# Minibinder substitutions against a Pezizales A/B barrel protein

The target is a stress-response A/B barrel domain-containing protein from Pezizales, possibly just one domain of it.

Target sequence: MPITHLVTFRLPPPTPAPSSLDSPSPTPAELLCSDFAALQHRCVRPDGTPYILNIRGGRNCSIEGLEQRGYTHTFVVEFASTEDRDYYVNEDPAHREFVGELVRAVVGGVDGVLVVDFEEGVY

Starting binder, 64 residues: NPLPPSPAELLRVQAALTEQAKAEGYGLVDGEYDPERLRPVVNRRFDEFLADYERWRKEQAAAQ

This is the structural model for those sequences.
Amino acid sequence: MPITHLVTFRLPPPTPAPSSLDSPSPTPAELLCSDFAALQHRCVRPDGTPYILNIRGGRNCSIEGLEQRGYTHTFVVEFASTEDRDYYVNEDPAHREFVGELVRAVVGGVDGVLVVDFEEGVY
Amino acid sequence: NPLPPSPAELLRVQAALTEQAKAEGYGLVDGEYDPERLRPVVNRRFDEFLADYERWRKEQAAAQ
């Protein structure tokens, strides 16, 4: 059964780069998000086969005022099966490298990340 | 073989390193801690933790 893996996290507010010579450079948040999206292609089984169906995400742009913990970004990862999700979480070295990057970036440690997995239609 | 740390374990390590850096006086500005002054110290120690942990895992695998 397909698994939806939802990752919501808190990044610090952007700090303007003190640069007189730089062209537009990606912010640390944009780099992290680009690296997250790249996992769709970098995450492979040992035989080199990609297994992530889709990754999408972005900056929180909700308007209702119902997010009150300061989470700034959400990503959605789609897997075809629990086995693929389990490999991603437990074994995949590209995912492991990215987790280190995410941990270095988030504010508040464990409180700065919210993970929810669900199977479509299972209530 | 020893498992790599889970994401939750890594977040707990980062939180502990943050509290340690605060206790050592890093990031204090006018009686308040500035997260951006703390971040370089915490991240350096987090990277050291990861390197030490990976070396330990390789040593366990080689000891088999």
């Amino acid at each position: 059964m397909p698994i939806t893996h939802l990752v919501t996290f808190r990044l610090p507010p952007p700090t303007p780069a003190p640069s007189s010579l730089d062209s537009p450079s990606p912010t640390p948040a944009e780099l992290l998000c680009s690296d997250f999206a790249a996992l769709q292609h970098r995450c492979v089984r040992p035989d080199g086969t990609p297994y992530i169906l889709n990754i999408r995400g972005g900056r929180n742009c909700s308007i209702e005022g119902l997010e009150q913990r300061g989470y700034t970004h959400t990503f959605v990862v789609e897997f075809a099966s629990t086995e693929d999700r389990d490999y991603y979480v437990n074994e995949d070295p590209a995912h492991r490298e990215f987790v280190g990057e995410l941990v270095r970036a988030v504010v508040g440690g464990v409180d700065g990340v919210l993970v929810v997995d669900f199977e479509e239609g299972v209530y | 073989n020893p498992l790599p740390p889970s994401p939750a374990e890594l977040l707990r390590v980062q939180a502990a390193l943050t509290e340690q850096a605060k206790a050592e006086g890093y990031g204090l500005v006018d009686g308040e801690y500035d997260p951006e002054r703390l971040r370089p110290v915490v991240n350096r120690r987090f990277d050291e933790f990861l390197a030490d942990y990976e070396r330990w895992r390789k040593e366990q695998a080689a000891a088999q």

The site mainly spans target residues Tyr88 to Val113, taking in helical segments, loops and a little strand. Every structure and binding effect here comes from computation, with no experiment behind it.

Each mutant is compared with the parent, the best design so far. Residues numbered 88 and up are the target's, and lower numbers are the binder's unless marked otherwise.

## 1. L11Y

Let's talk about L11Y, in the binder's first helix. Leu11 has no reliable contacts, because the starting design cannot be docked with confidence. The substitution is predicted to help binding, and this mutant becomes the parent. Tyr11 rests against Val99, Val103 and Val110, where its broad ring probably covers more hydrophobic surface than leucine can.

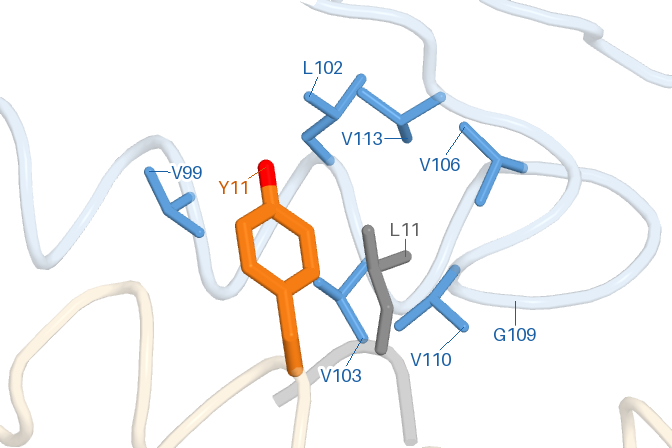
L11Y near Val99, Val103 and Val110, with the old side chain gray, the new one orange and target residues blue. Throughout, dashed lines are the polar contacts of just the one model drawn; only those that persist from model to model count as bonds in the text.

## 2. P4M

Pro4, in the N-terminal loop, touches Pro93 and Arg96 and makes a backbone hydrogen bond to Arg96. When P4M is introduced into the parent, predicted binding improves, so it stays. Met4 keeps the bond and lies against Arg96 and Glu97, although Leu3, Phe46 and Asp47 lose some packing. A flexible side chain may fit better along these long polar residues.

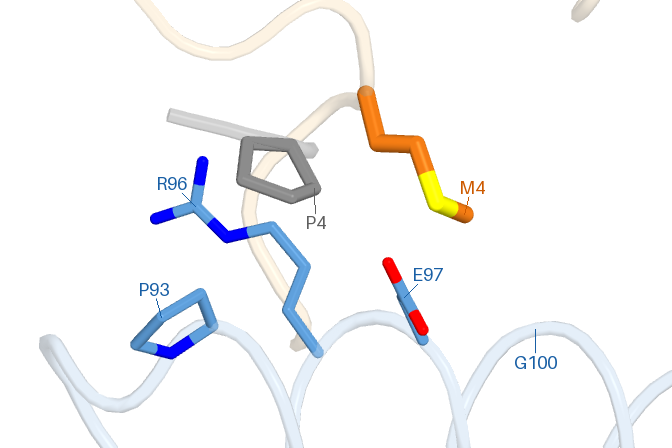
P4M with Pro93, Arg96 and Glu97.

## 3. D47E

Asp47, in the second helix, forms a salt bridge with Arg104. Here's the takeaway for D47E: modelled binding deteriorates. Glu47 retains the bridge and also packs against Arg104, so the contacts don't explain the loss.

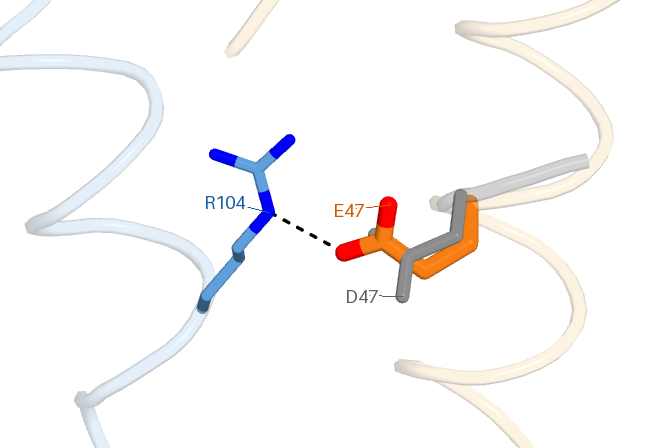
D47E beside Arg104.

## 4. L10P and Q14H

Let's talk about L10P with Q14H, both in the first helix. Leu10 touches Val99, while Gln14 contacts Val103 and Gly109 and hydrogen-bonds to the backbone of Val103 and Val110. The pair is predicted to hurt binding badly, leaving no dependable pose. Proline could disrupt the helix, but histidine may share the blame.

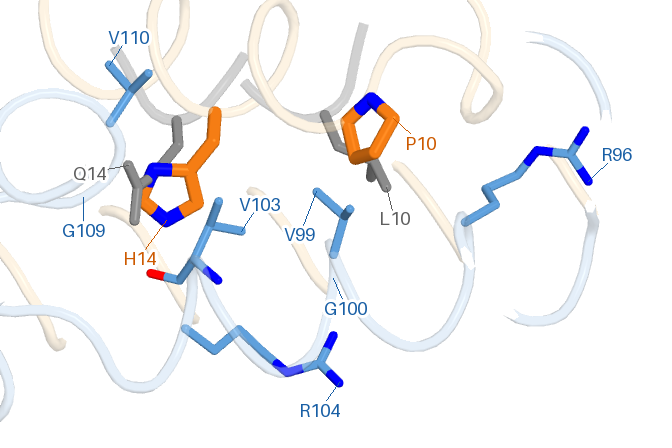
L10P and Q14H with Val99, Val103, Gly109 and Val110.

## 5. L10Y and N43W

Leu10 sits against Val99, and Asn43, in the second helix, touches Arg104 and hydrogen-bonds to its backbone. When L10Y and N43W enter the parent together, computed binding drops sharply and the docking becomes uncertain. Either larger ring could crowd the interface.

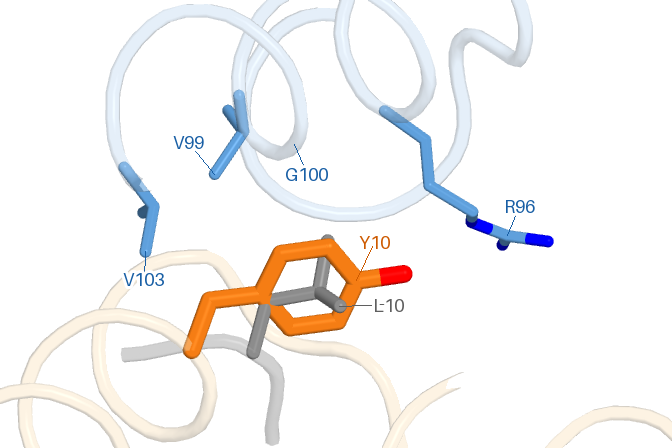
L10Y near Arg96, Val99 and Val103.

## 6. F46H

Phe46, in the second helix, leans on Val103 and Arg104. The takeaway for F46H is a large predicted loss, with no reliable pose. Histidine is smaller and more polar, and likely a poor partner for valine and arginine's hydrocarbon stem.

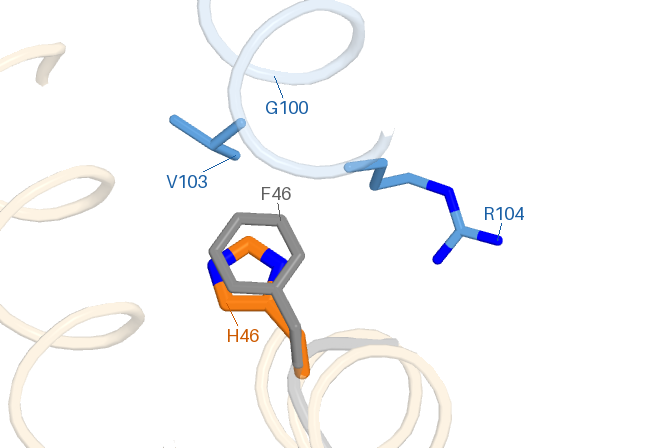
F46H with Gly100, Val103 and Arg104.

## 7. Y11W and D47E

Consider Y11W with D47E. Tyr11 contacts Val99, Val103, Val110 and Val113 in this parent, and Asp47 pairs with Arg104. Predicted binding is about the same, so the parent stays. Trp11 trades Val110 for Leu102, Glu47 keeps the salt bridge, and the binder's N-terminal end shifts toward Val89 and Asn90. Since D47E alone is unfavorable, tryptophan may be compensating.

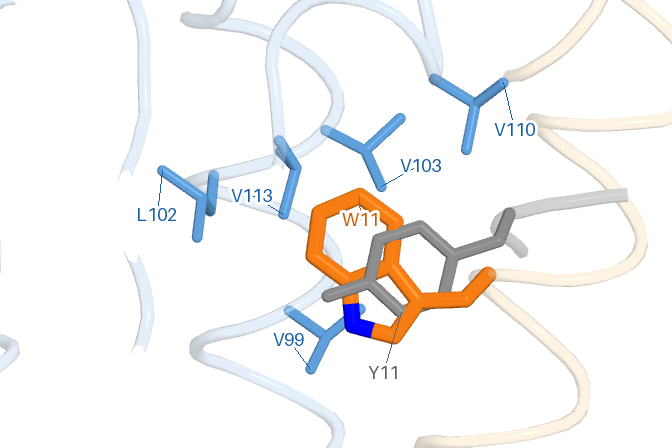
Y11W among Val99, Leu102, Val103, Val110 and Val113.

## 8. Y11G

Tyr11 covers that same valine cluster. When Y11G is introduced, modelled binding falls steeply and no convincing pose remains. Glycine offers no side chain to bury and may also loosen the helix.

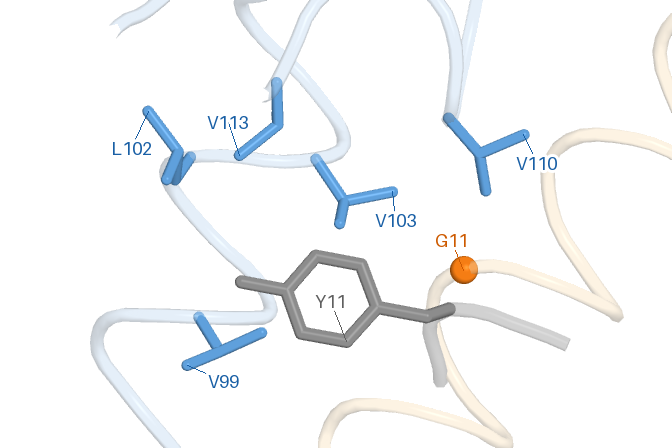
Y11G with Val99, Val103, Val110 and Val113.

## 9. L50F

Leu50, in the second helix, only grazes Arg104. Here's the takeaway for L50F: predicted binding weakens. Phe50 reaches Glu97 and Gly100, and Phe46, Tyr53 and Arg57 gain contacts. However, Tyr11 loses Val99, and Met4 loses Glu97 and its bond to Arg96. The ring may tilt the binder away from more valuable interactions.

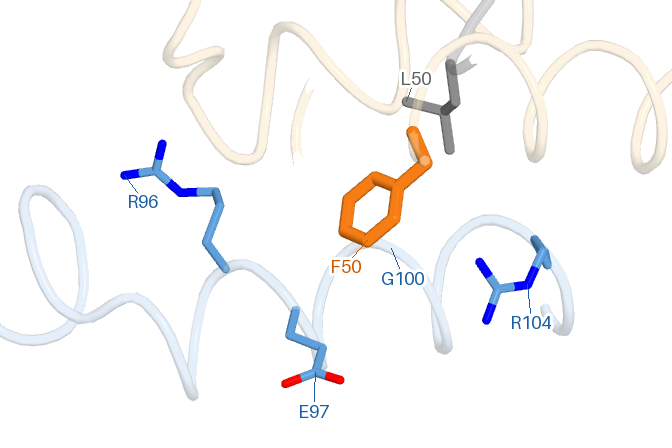
L50F with Glu97, Gly100 and Arg104.

## 10. P7F

Let's talk about P7F. Pro7, early in the first helix, nestles against His95, Arg96 and Val99. The substitution is expected to hurt binding severely, and the binder can no longer be placed reliably. Phenylalanine may be too bulky here, and it gives up proline's rigidity.

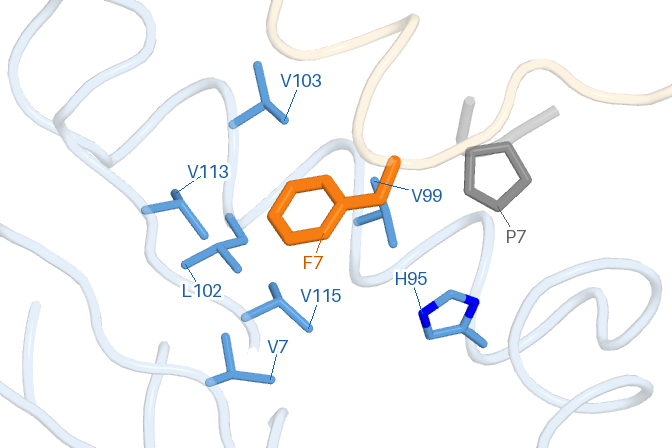
P7F near His95, Val99 and Leu102.

## 11. R39Q

Arg39, in the second helix, hydrogen-bonds to the backbone of Arg104. With R39Q in the parent, computed binding declines. Gln39 bonds to the backbone of Gly108 and Gly109 instead. Arginine's reach and positive charge may better suit the carbonyls at the end of the target's helix.

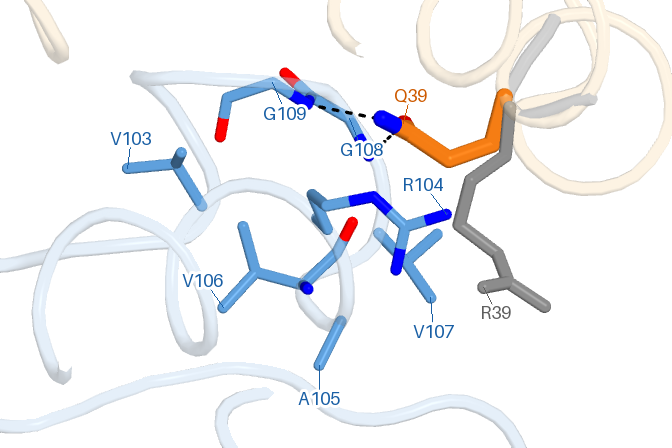
R39Q with Arg104, Gly108 and Gly109.

## 12. M4E and Y11L

Met4 engages Arg96 and Glu97, and Tyr11 covers the valines. The takeaway for M4E with Y11L is much weaker predicted binding, with no trustworthy pose. Leu11 recalls the poorly docked starting design, but Glu4 might also repel Glu97, and this mutant cannot separate the two.

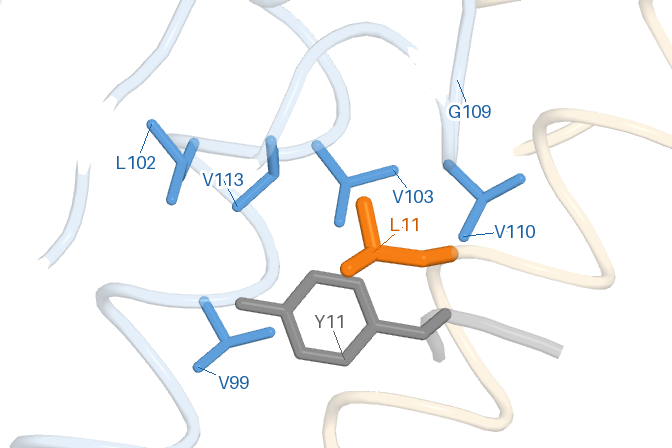
Y11L with Val99, Val103, Val110 and Val113.

## 13. P2S and R39A

Now take P2S with R39A. Pro2, in the N-terminal loop, touches Arg96, and Arg39 bonds to the Arg104 backbone. The pair is predicted to hurt binding. Ser2 hydrogen-bonds to Arg96, while Ala39 makes no lasting contact. Losing arginine is a plausible cause, given R39Q, though P2S may contribute.

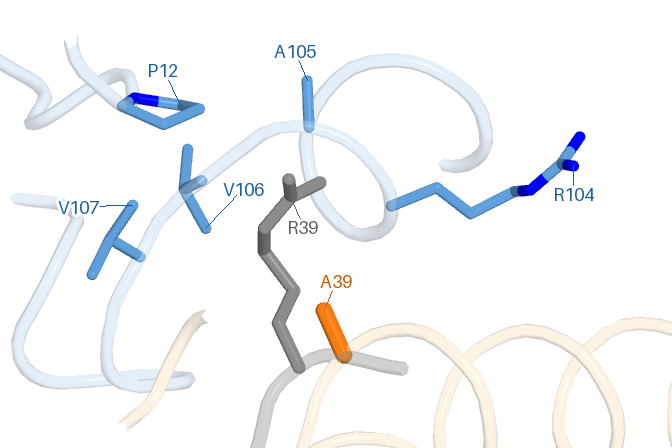
R39A near Arg104, Ala105, Val106 and Val107.

## 14. R39E

The parent's Arg39 donates a hydrogen bond to the Arg104 backbone. When R39E is introduced, modelled binding declines drastically and the pose becomes unreliable. Charged glutamate cannot donate that bond and probably repels the carbonyls, which would explain why it fares worse than glutamine.

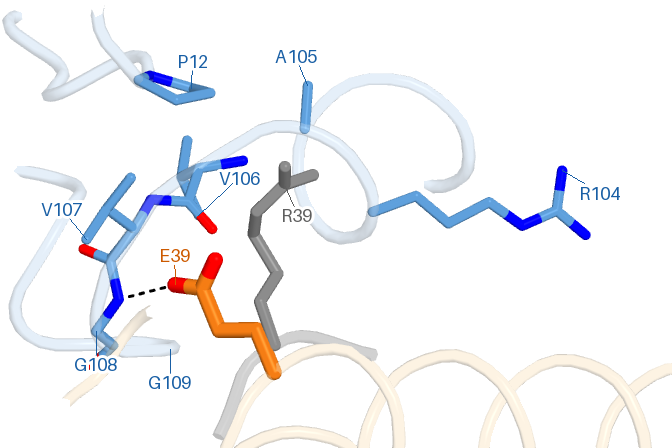
R39E with the target stretch from Arg104 to Gly109.

## 15. P5L and Q14M

Pro5, in the N-terminal loop, merely brushes Arg96. Gln14 touches Val103 and Gly109 and bonds to the backbone of Val103 and Val110. Here's the takeaway for P5L with Q14M: predicted binding improves, and both carry forward.

Leu5 takes over the backbone bond to Arg96 from Met4, and Met14 packs against Val103, Gly109 and Val110. Ser6 gains Asn90, while Pro7 leaves Val99 for Val89 and Asn90. A freer loop or greater hydrophobic burial could be responsible.

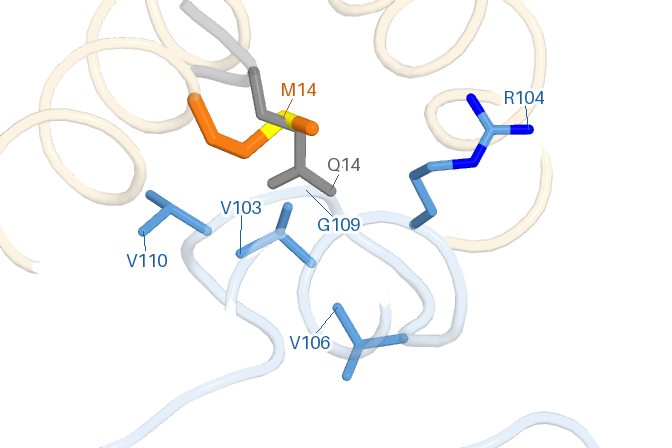
Q14M with Val103, Gly109 and Val110.

## 16. M14F and Y26E

Let's talk about M14F with Y26E. Met14 lies on Val103, Gly109 and Val110, while Tyr26, in a loop, has no persistent target contact. The pair is predicted to help binding and gives the new parent.

Phe14 keeps methionine's partners, and Glu26 stays off the interface. Ala8 now packs against Val89, Arg39 against Val106, and Val42 against Gly109. A flat ring may seat well over the glycine, though an indirect effect of Glu26 remains possible.

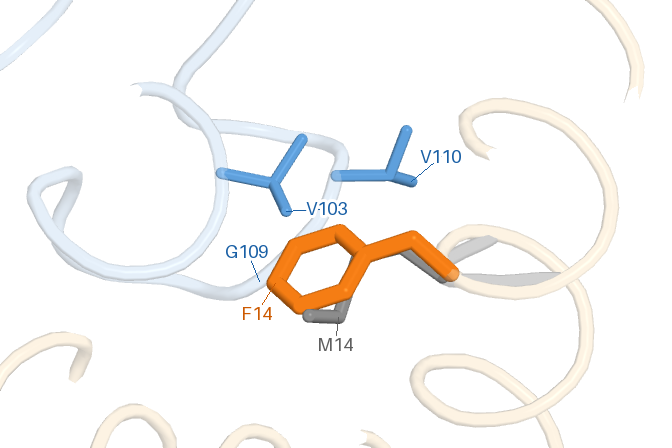
M14F with Val103, Gly109 and Val110.

## 17. A8N

Ala8, in the first helix, touches Val89 and shares a backbone-to-backbone hydrogen bond with it. When A8N is introduced, computed binding holds steady, so Ala8 stays. Asn8 preserves both interactions, probably because the bond needs no particular side chain. New contacts from Pro7 to Glu91 and Arg39 to the Ala105 backbone bring no clear benefit.

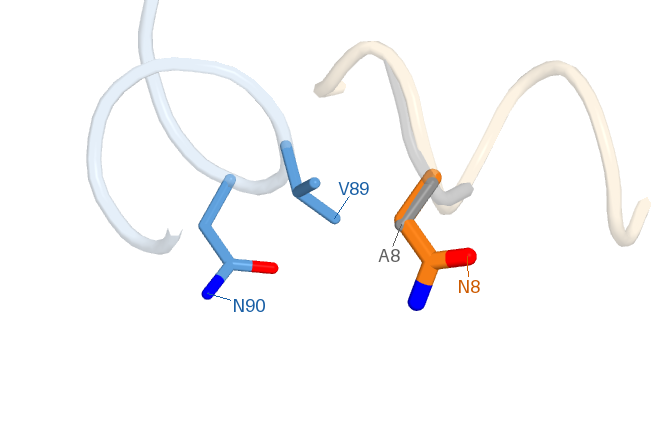
A8N beside Val89 and Asn90.

## 18. P2N and D52A

Neither Pro2 nor Asp52, in the second helix, consistently touches the target in this parent. The takeaway for P2N with D52A is essentially unchanged predicted binding, and the parent stands. Asn2 and Ala52 also stay off the interface, which likely explains the result.

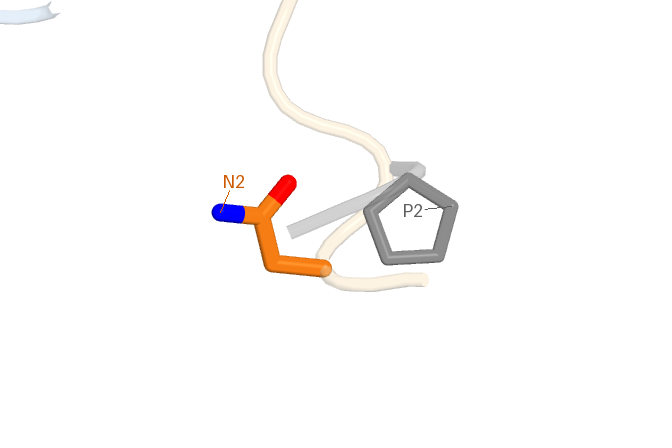
P2N, with the old binder overlaid on the new pose and no target residue near enough to draw.

## The overall best design

Mutant 16 carries P4M, P5L, L11Y, Q14F (by way of methionine) and Y26E. It has a confidently modelled interface and is predicted to bind far better than the start.

Final sequence: NPLMLSPAELYRVFAALTEQAKAEGEGLVDGEYDPERLRPVVNRRFDEFLADYERWRKEQAAAQ

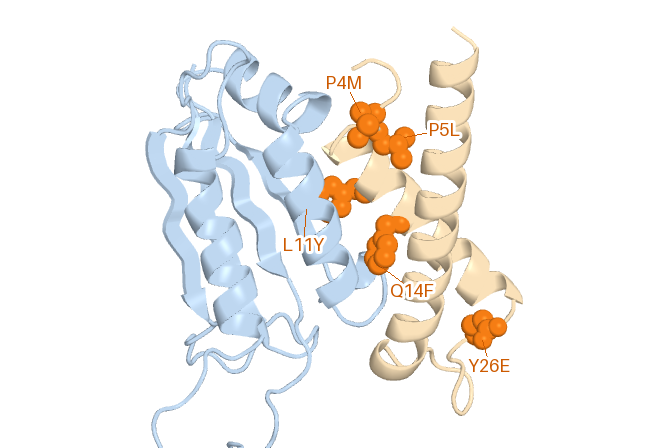
The final complex, with the target pale blue, the binder pale orange and side chains that differ from the start as orange spheres.

## What this target wants

The predictions favor hydrophobic coverage of the target's Val99, Val103, Val110 and Val113. That means a large aromatic at binder position 11, plus Phe46 and Leu10. Phe14 also fits, though its evidence comes from paired substitutions. Nearer the N-terminus, they favor Met4 against Arg96 and a compact Pro7.

Around target Arg104, they favor Arg39 and Asn43 bonding to the backbone and Asp47 forming the salt bridge. Binder Lys22 also pairs with target Asp111, although nearby Glu19 shares that aspartate's charge, and neither binder position is varied here.

The predictions argue against glycine at 11, histidine at 46, phenylalanine at 7 or 50, glutamate alone at 47, and replacing Arg39, especially with an acid. Extra contacts can accompany weaker predicted binding, so check what each substitution displaces.